Interviewer: The target is a TonB C-terminal domain-containing protein from Chromobacterium: MPAGSGKTGAGAEGDRGALYAPAYLENPQPSYPERSRQQGEEGVVLLKVRVGVNGRALAVELARSSGFRRLDQSALETVSRWRFAPAVRNGSAIESTLTVPIRFQAGG

The starting nanobody, numbered sequentially rather than by an antibody scheme, is: QGQLVESGGGLVQPGGSLRLSCADAGSIQIITPMGWYRQAPGKERELVARIDAGGHTDYADFVKGRFTISRDNAKSTLYLQMNSLKPEDTAMYYCAKVVRDEDDREYTYWGQGTRVTVSA

This is the structural model for those sequences.
Amino acid sequence: MPAGSGKTGAGAEGDRGALYAPAYLENPQPSYPERSRQQGEEGVVLLKVRVGVNGRALAVELARSSGFRRLDQSALETVSRWRFAPAVRNGSAIESTLTVPIRFQAGG
Amino acid sequence: QGQLVESGGGLVQPGGSLRLSCADAGSIQIITPMGWYRQAPGKERELVARIDAGGHTDYADFVKGRFTISRDNAKSTLYLQMNSLKPEDTAMYYCAKVVRDEDDREYTYWGQGTRVTVSA
Repeated sequence: MPAGSGKTGAGAEGDRGALYAPAYLENPQPSYPERSRQQGEEGVVLLKVRVGVNGRALAVELARSSGFRRLDQSALETVSRWRFAPAVRNGSAIESTLTVPIRFQAGG
Repeated sequence: QGQLVESGGGLVQPGGSLRLSCADAGSIQIITPMGWYRQAPGKERELVARIDAGGHTDYADFVKGRFTISRDNAKSTLYLQMNSLKPEDTAMYYCAKVVRDEDDREYTYWGQGTRVTVSA
């Protein structure tokens, strides 16, 4: 990103937070653990992710459990390997955090 | 939180290999930066290698090519594969884990250490 600030922006985006959704990042969804599917375990895992300037996860922590350890672990392990667009401030990538929701719905 | 247990140290000949392990007791609720440090007698503790949650690694210059840090998040275990060991690698080796609290304060948790001795 150019070194300018969002106030003077010249061919650059203004400040933004980290992103995980853009398709070019190719982030796979966590796999649904087979025992969880068979037992009907469902829920949402909220993860707090610290994203480095290189767009990789520096840390991932469980902000809210789904109520099921297997679901929580699947989400933690998968999201730790995701790629992020790093946050940008004044035209430079910066370390930041964001919350990532992962939904597990039994479907078939 | 402060329950890091190193193992795998020992006496080895120059040119030999050891694999250090660091078990992180507790729940699997966080994947944080972790690393290996070492301290030789009379010297300050120094970084050997570190790894972030996504698997990105950094190594001290003296390590180049000889040691490999890795982790198994399902087992909450950090490893250091040490090859081509030299007498200069003799030290206590410590596992460390970096955690941030709600106020963005960083805390480093240390293990008790495991001793590596490299001698002819």

All structures and outcomes here are computed predictions, with no experimental measurement behind them.

The first round is I28Y in the binder's CDR1, where isoleucine only grazes the target's Q73 and L76. Is the prediction for binding a gain, a loss or neutral?

Designer: A gain, so I28Y enters the working design. The tyrosine rests against R69 in a target helix, while binder A53 loses its packing against target L58. The longer aromatic side chain probably reaches a surface that isoleucine cannot.

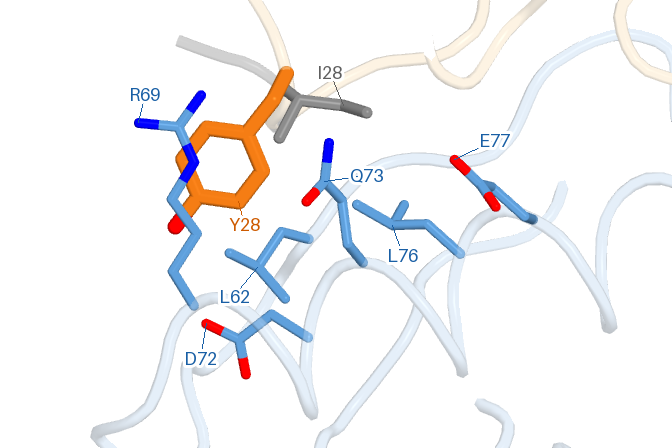
I28Y is shown with the old side chain in gray, the new one in orange and target residues, including R69, Q73 and L76, in blue. The close-ups each come from a single predicted structure, whose polar contacts are dashed; some don't hold up in repeat predictions, and the text doesn't count them.

Interviewer: In CDR2, G54 shares a backbone hydrogen bond with target A57. Would G54L be a gain or a loss for binding?

Designer: A large predicted loss, so glycine stays. The variant has no reliable placement on the target. Such a close approach between backbones may leave no room for a side chain.

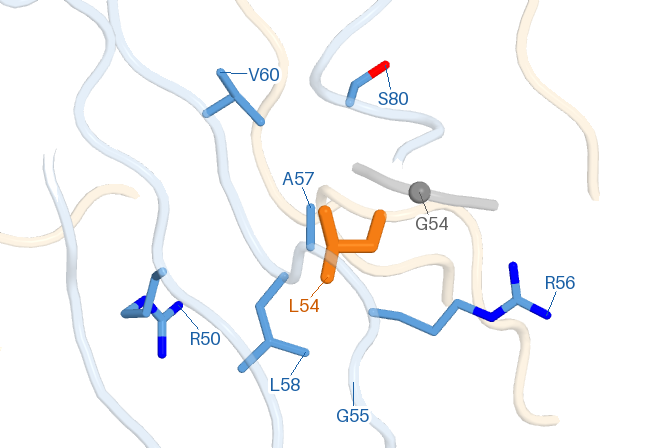
G54L is laid onto the earlier design's pose, near target R56, A57 and L58.

Interviewer: Binder D52 lies against target L58. Is it correct to say that D52M outperforms the working design?

Designer: No, predicted binding is on par, and aspartate is kept. Methionine also lies against L58, which suggests that this contact does not require a negative charge.

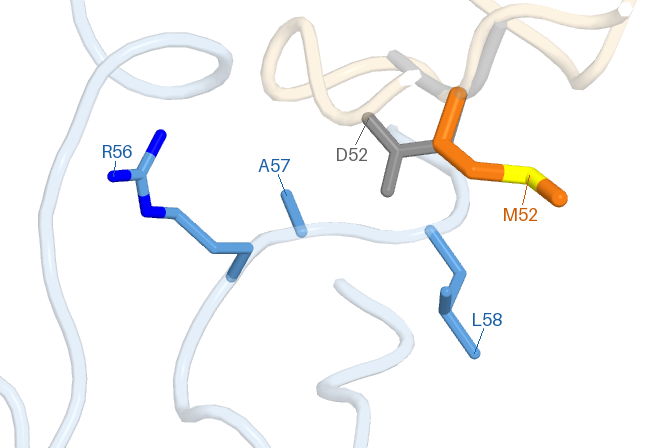
D52M is shown beside target R56, A57 and L58.

Interviewer: Binder Q29 packs against target L62, and their backbones share a hydrogen bond. Should I expect Q29F to boost binding?

Designer: No, expect a decline, so this replacement is dropped. Phenylalanine keeps both interactions, and the contacts leave the result unexplained. A bulky ring may suit this spot less than a polar amide.

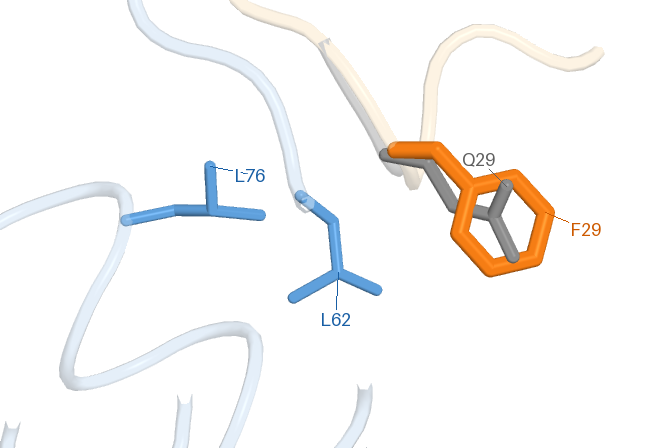
Q29F appears with target L62 and L76.

Interviewer: Q29N shortens that same glutamine next to target L62. Would you label it a gain, a loss or neutral?

Designer: A predicted gain, and Q29N joins I28Y in the working design. Both interactions with L62 persist, and binder Y28 adds a hydrogen bond to target Q73 involving the backbone. The shorter amide may let the loop settle more comfortably against the helix.

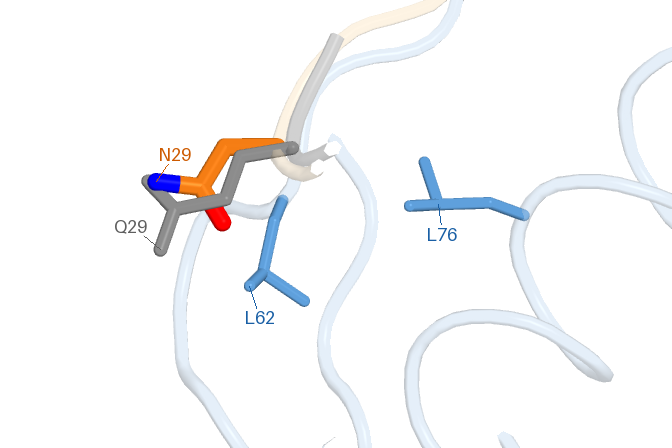
Q29N appears with target L62 and L76.

Interviewer: Binder N29 now supplies the packing and backbone bond to target L62. Would N29S help or hurt binding?

Designer: It is predicted to hurt, so asparagine stays. Serine keeps the L62 contacts, but binder Y28 trades its bond to target Q73 for one to target D72. I infer that position 29 partly acts by positioning its neighbour, and that smaller is not always better.

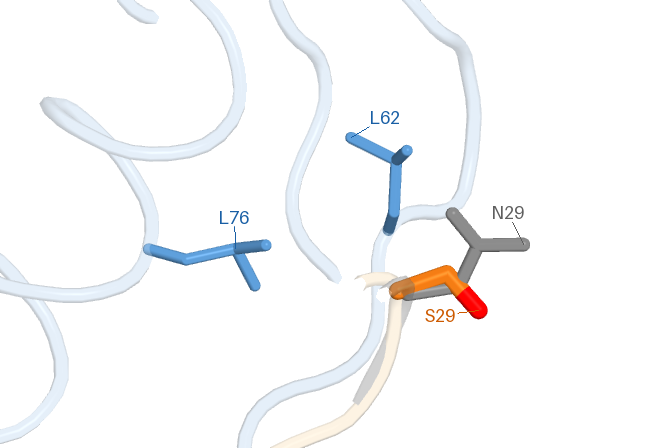
N29S is drawn alongside target L62 and L76.

Interviewer: In CDR2, A53 bonds backbone to backbone with target L58 and sits against target A59. Is it fair to say that A53W beats the working design?

Designer: No, it is predicted to fall far short, and it is set aside. No dependable bound arrangement emerges. Tryptophan is probably too large for a place where the two backbones meet.

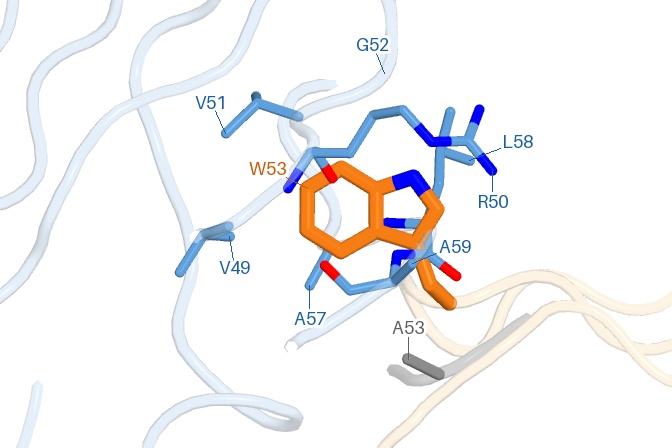
A53W is overlaid on the earlier design's pose, with target R50, A57, L58 and A59.

Interviewer: A53S adds just a hydroxyl to that alanine beside target L58 and A59. Should I expect stronger binding?

Designer: No, expect a steep decline, again without a trustworthy pose. Alanine remains. Bulk alone seems an insufficient explanation, since serine is small. Its hydroxyl may be costly to bury where a nonpolar methyl fits.

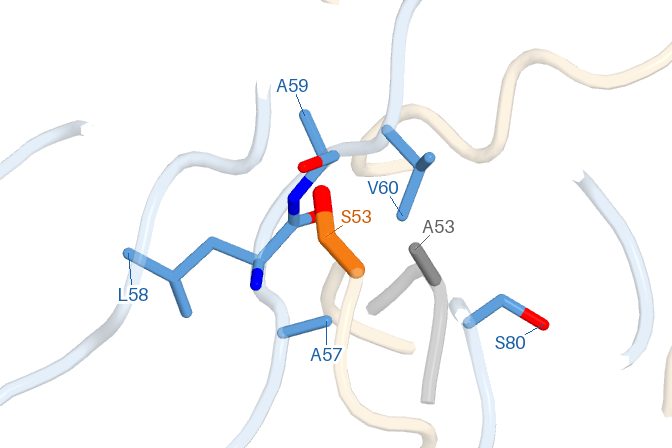
A53S is laid onto the earlier design's pose, near target A57, L58 and A59.

Interviewer: In CDR1, T32 only brushes target L58 and A59. How do you label T32W: gain, loss or neutral?

Designer: A large loss in predicted binding, so threonine stays. Tryptophan packs against target A59, binder G54 gains a backbone bond with target S80, and binder Y28 loses its bond to target Q73. Changes in both loops suggest that the binder shifts unfavourably to accommodate the ring.

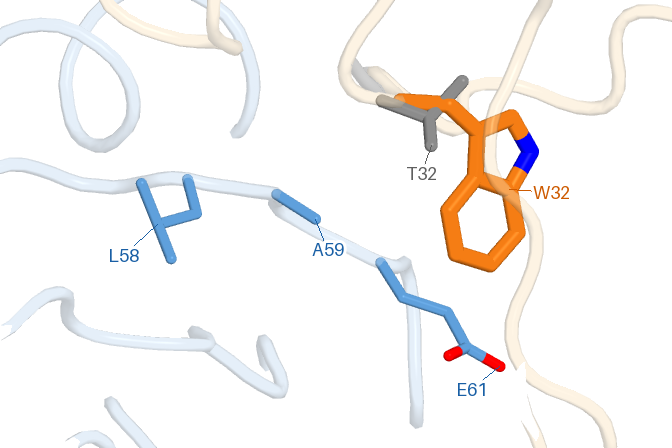
T32W is shown with target L58, A59 and E61.

Interviewer: The next round is A53L, at the alanine that bonds to target L58 and touches target A59. Would that be a gain or a loss?

Designer: A large predicted loss, and the working design is unchanged. The variant cannot be placed with confidence. Leucine is nonpolar like alanine, so its size is the likely problem.

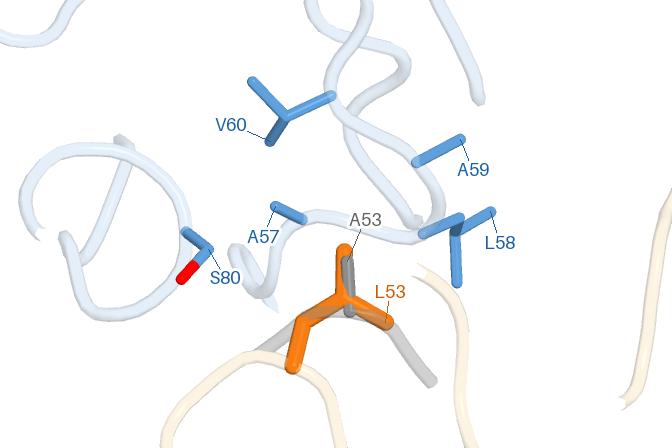
A53L appears among target A57, L58, A59 and V60.

Interviewer: Binder I31 pairs its backbone with target V60 and leans on target L76. Is it correct that I31V outperforms the working design?

Designer: No, it is predicted to underperform by a wide margin, so isoleucine is kept. The backbone bond survives, but the L76 contact disappears. Valine is one carbon smaller and apparently cannot reach that hydrophobic spot on the helix.

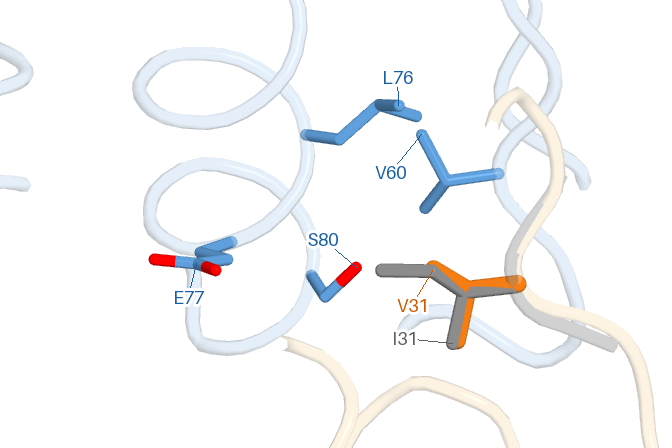
I31V is drawn with target V60, L76, E77 and S80.

Interviewer: D52K reverses the charge of the binder aspartate resting on target L58. Should I expect a boost?

Designer: No, expect a sharp drop, and aspartate stays. No convincing complex is predicted. Since neutral methionine is tolerated, the added positive charge is the likelier cause, perhaps through repulsion from target R56.

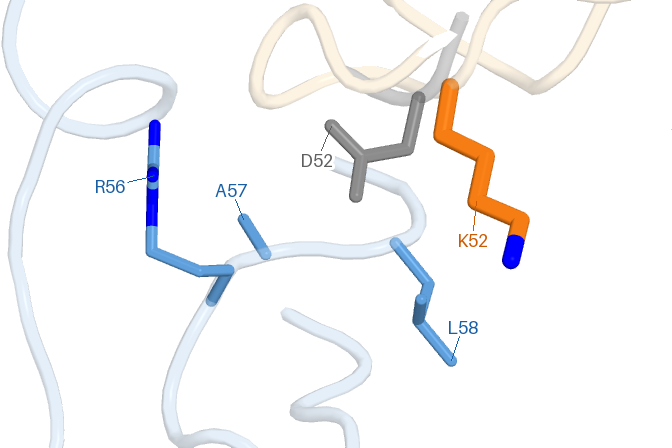
D52K is shown beside target R56, A57 and L58.

Interviewer: Binder P33 also rests on target L58. Does P33W count as a gain, a loss or neutral?

Designer: A large computed loss, so proline remains. The variant's position on the target is uncertain. Proline may both stiffen the end of CDR1 and fit compactly against L58, and tryptophan would give up both advantages.

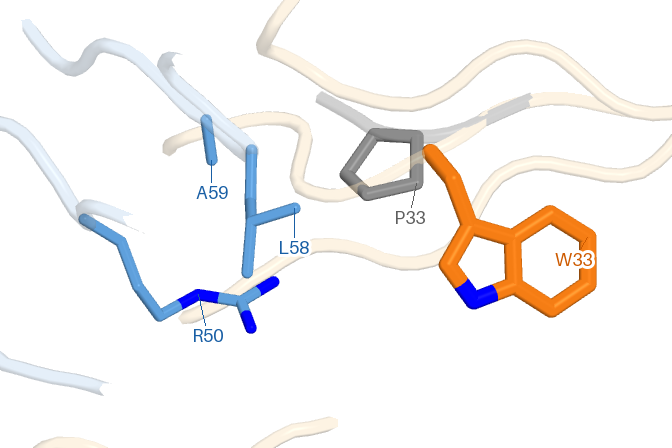
P33W is overlaid on the earlier design's pose, with target R50, L58 and A59.

Interviewer: Back at binder I31, with its backbone bond to target V60 and packing against target L76, would I31W be a gain or a loss?

Designer: A predicted loss, though milder than with valine, and isoleucine stays. Tryptophan keeps both interactions and also touches target E77 and S80. Retaining L76 may limit the damage, but the broader contact does not seem to make a better fit.

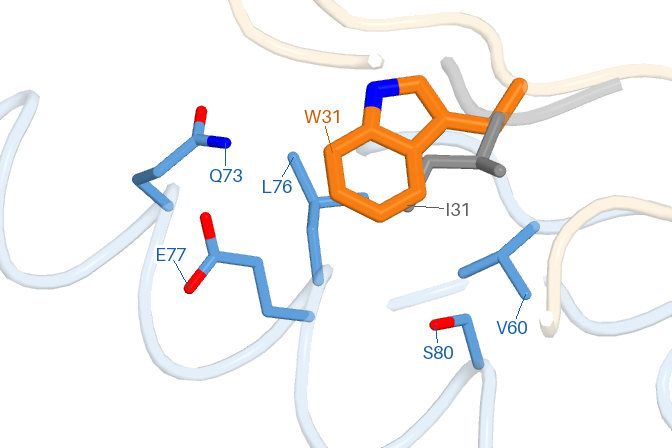
I31W appears with target V60, L76, E77 and S80.

Interviewer: T32I replaces the binder threonine that skims target L58 and A59. Is it accurate to say that it outperforms the working design?

Designer: No, its modelled binding is far worse, and it is dropped. Isoleucine makes the same faint contacts, and binder G54 gains a hydrogen bond to target R56 involving the backbone. That does not explain the loss. Both replacements at position 32 remove a hydroxyl, which might help shape the loop.

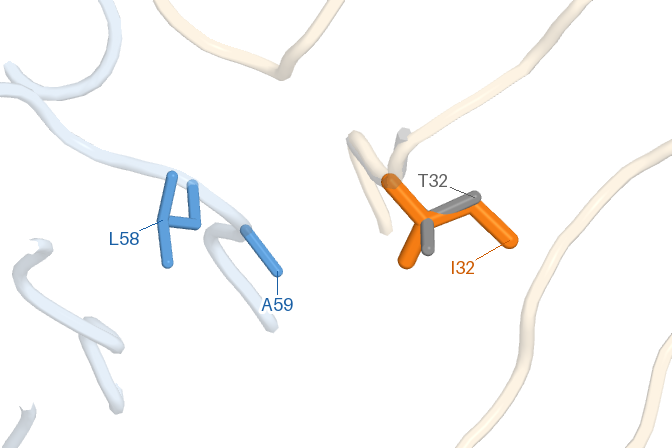
T32I is drawn next to target L58 and A59.

Interviewer: In CDR2, H56 makes only glancing contact with target N54. Should I expect H56S to boost binding?

Designer: Yes, a boost is predicted, and H56S joins the working design. Serine forms a hydrogen bond with target N54, and binder G54 gains a backbone-mediated one to target R56. The smaller polar side chain probably lets CDR2 sit closer to this target loop.

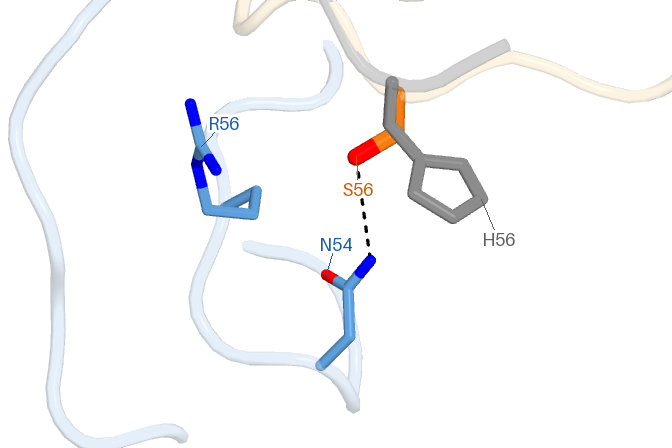
Binder replacement H56S is shown with target N54 and R56.

Interviewer: Binder A53 now touches target A57 and A59 while keeping its backbone bond to target L58. Is it correct that A53Y outperforms this working design?

Designer: No, it is predicted to do far worse, so alanine is retained. No reliable pose emerges, as with tryptophan, serine and leucine. Together they suggest a tight space suited to a methyl group.

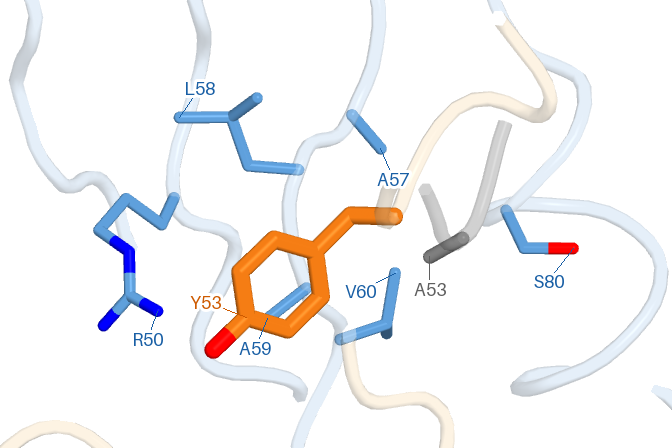
A53Y is laid onto the earlier design's pose, near target A57, L58 and A59.

Interviewer: Which design comes out best overall?

Designer: I28Y/Q29N/H56S, whose predicted binding is far better than that of the start, with moderate confidence in the modelled interface. Its sequence is: QGQLVESGGGLVQPGGSLRLSCADAGSYNIITPMGWYRQAPGKERELVARIDAGGSTDYADFVKGRFTISRDNAKSTLYLQMNSLKPEDTAMYYCAKVVRDEDDREYTYWGQGTRVTVSA

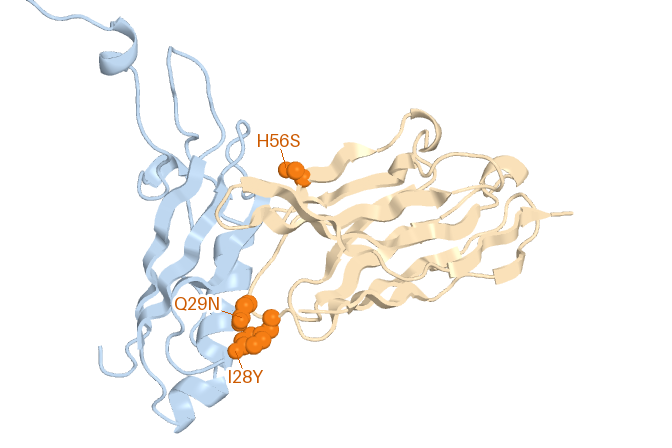
The whole final complex has the target in pale blue and the binder in pale orange, with the I28Y/Q29N/H56S side chains as orange spheres.

Interviewer: What does this target want from a binder?

Designer: The predictions favor backbone pairing along target residues A57 to L62, supplied by binder N29, I31, A53 and G54. In CDR1, they favor tyrosine at 28 against target R69, a short amide at 29, and isoleucine at 31 to reach target L76, with threonine at 32 and proline at 33 left in place. In CDR2, they favor small residues: alanine at 53, glycine at 54, and serine at 56 to bond with target N54.

Binder I30 also packs against target E61, and binder R100 forms a salt bridge with target E95 while lying against the like-charged target R50. Neither position is varied, so their preferences remain open.

The predictions argue against bulk at binder positions 32, 33, 53 and 54, even a hydroxyl at 53, and shrinking or enlarging I31. Position 52 accepts aspartate or methionine, but a positive charge there looks best avoided.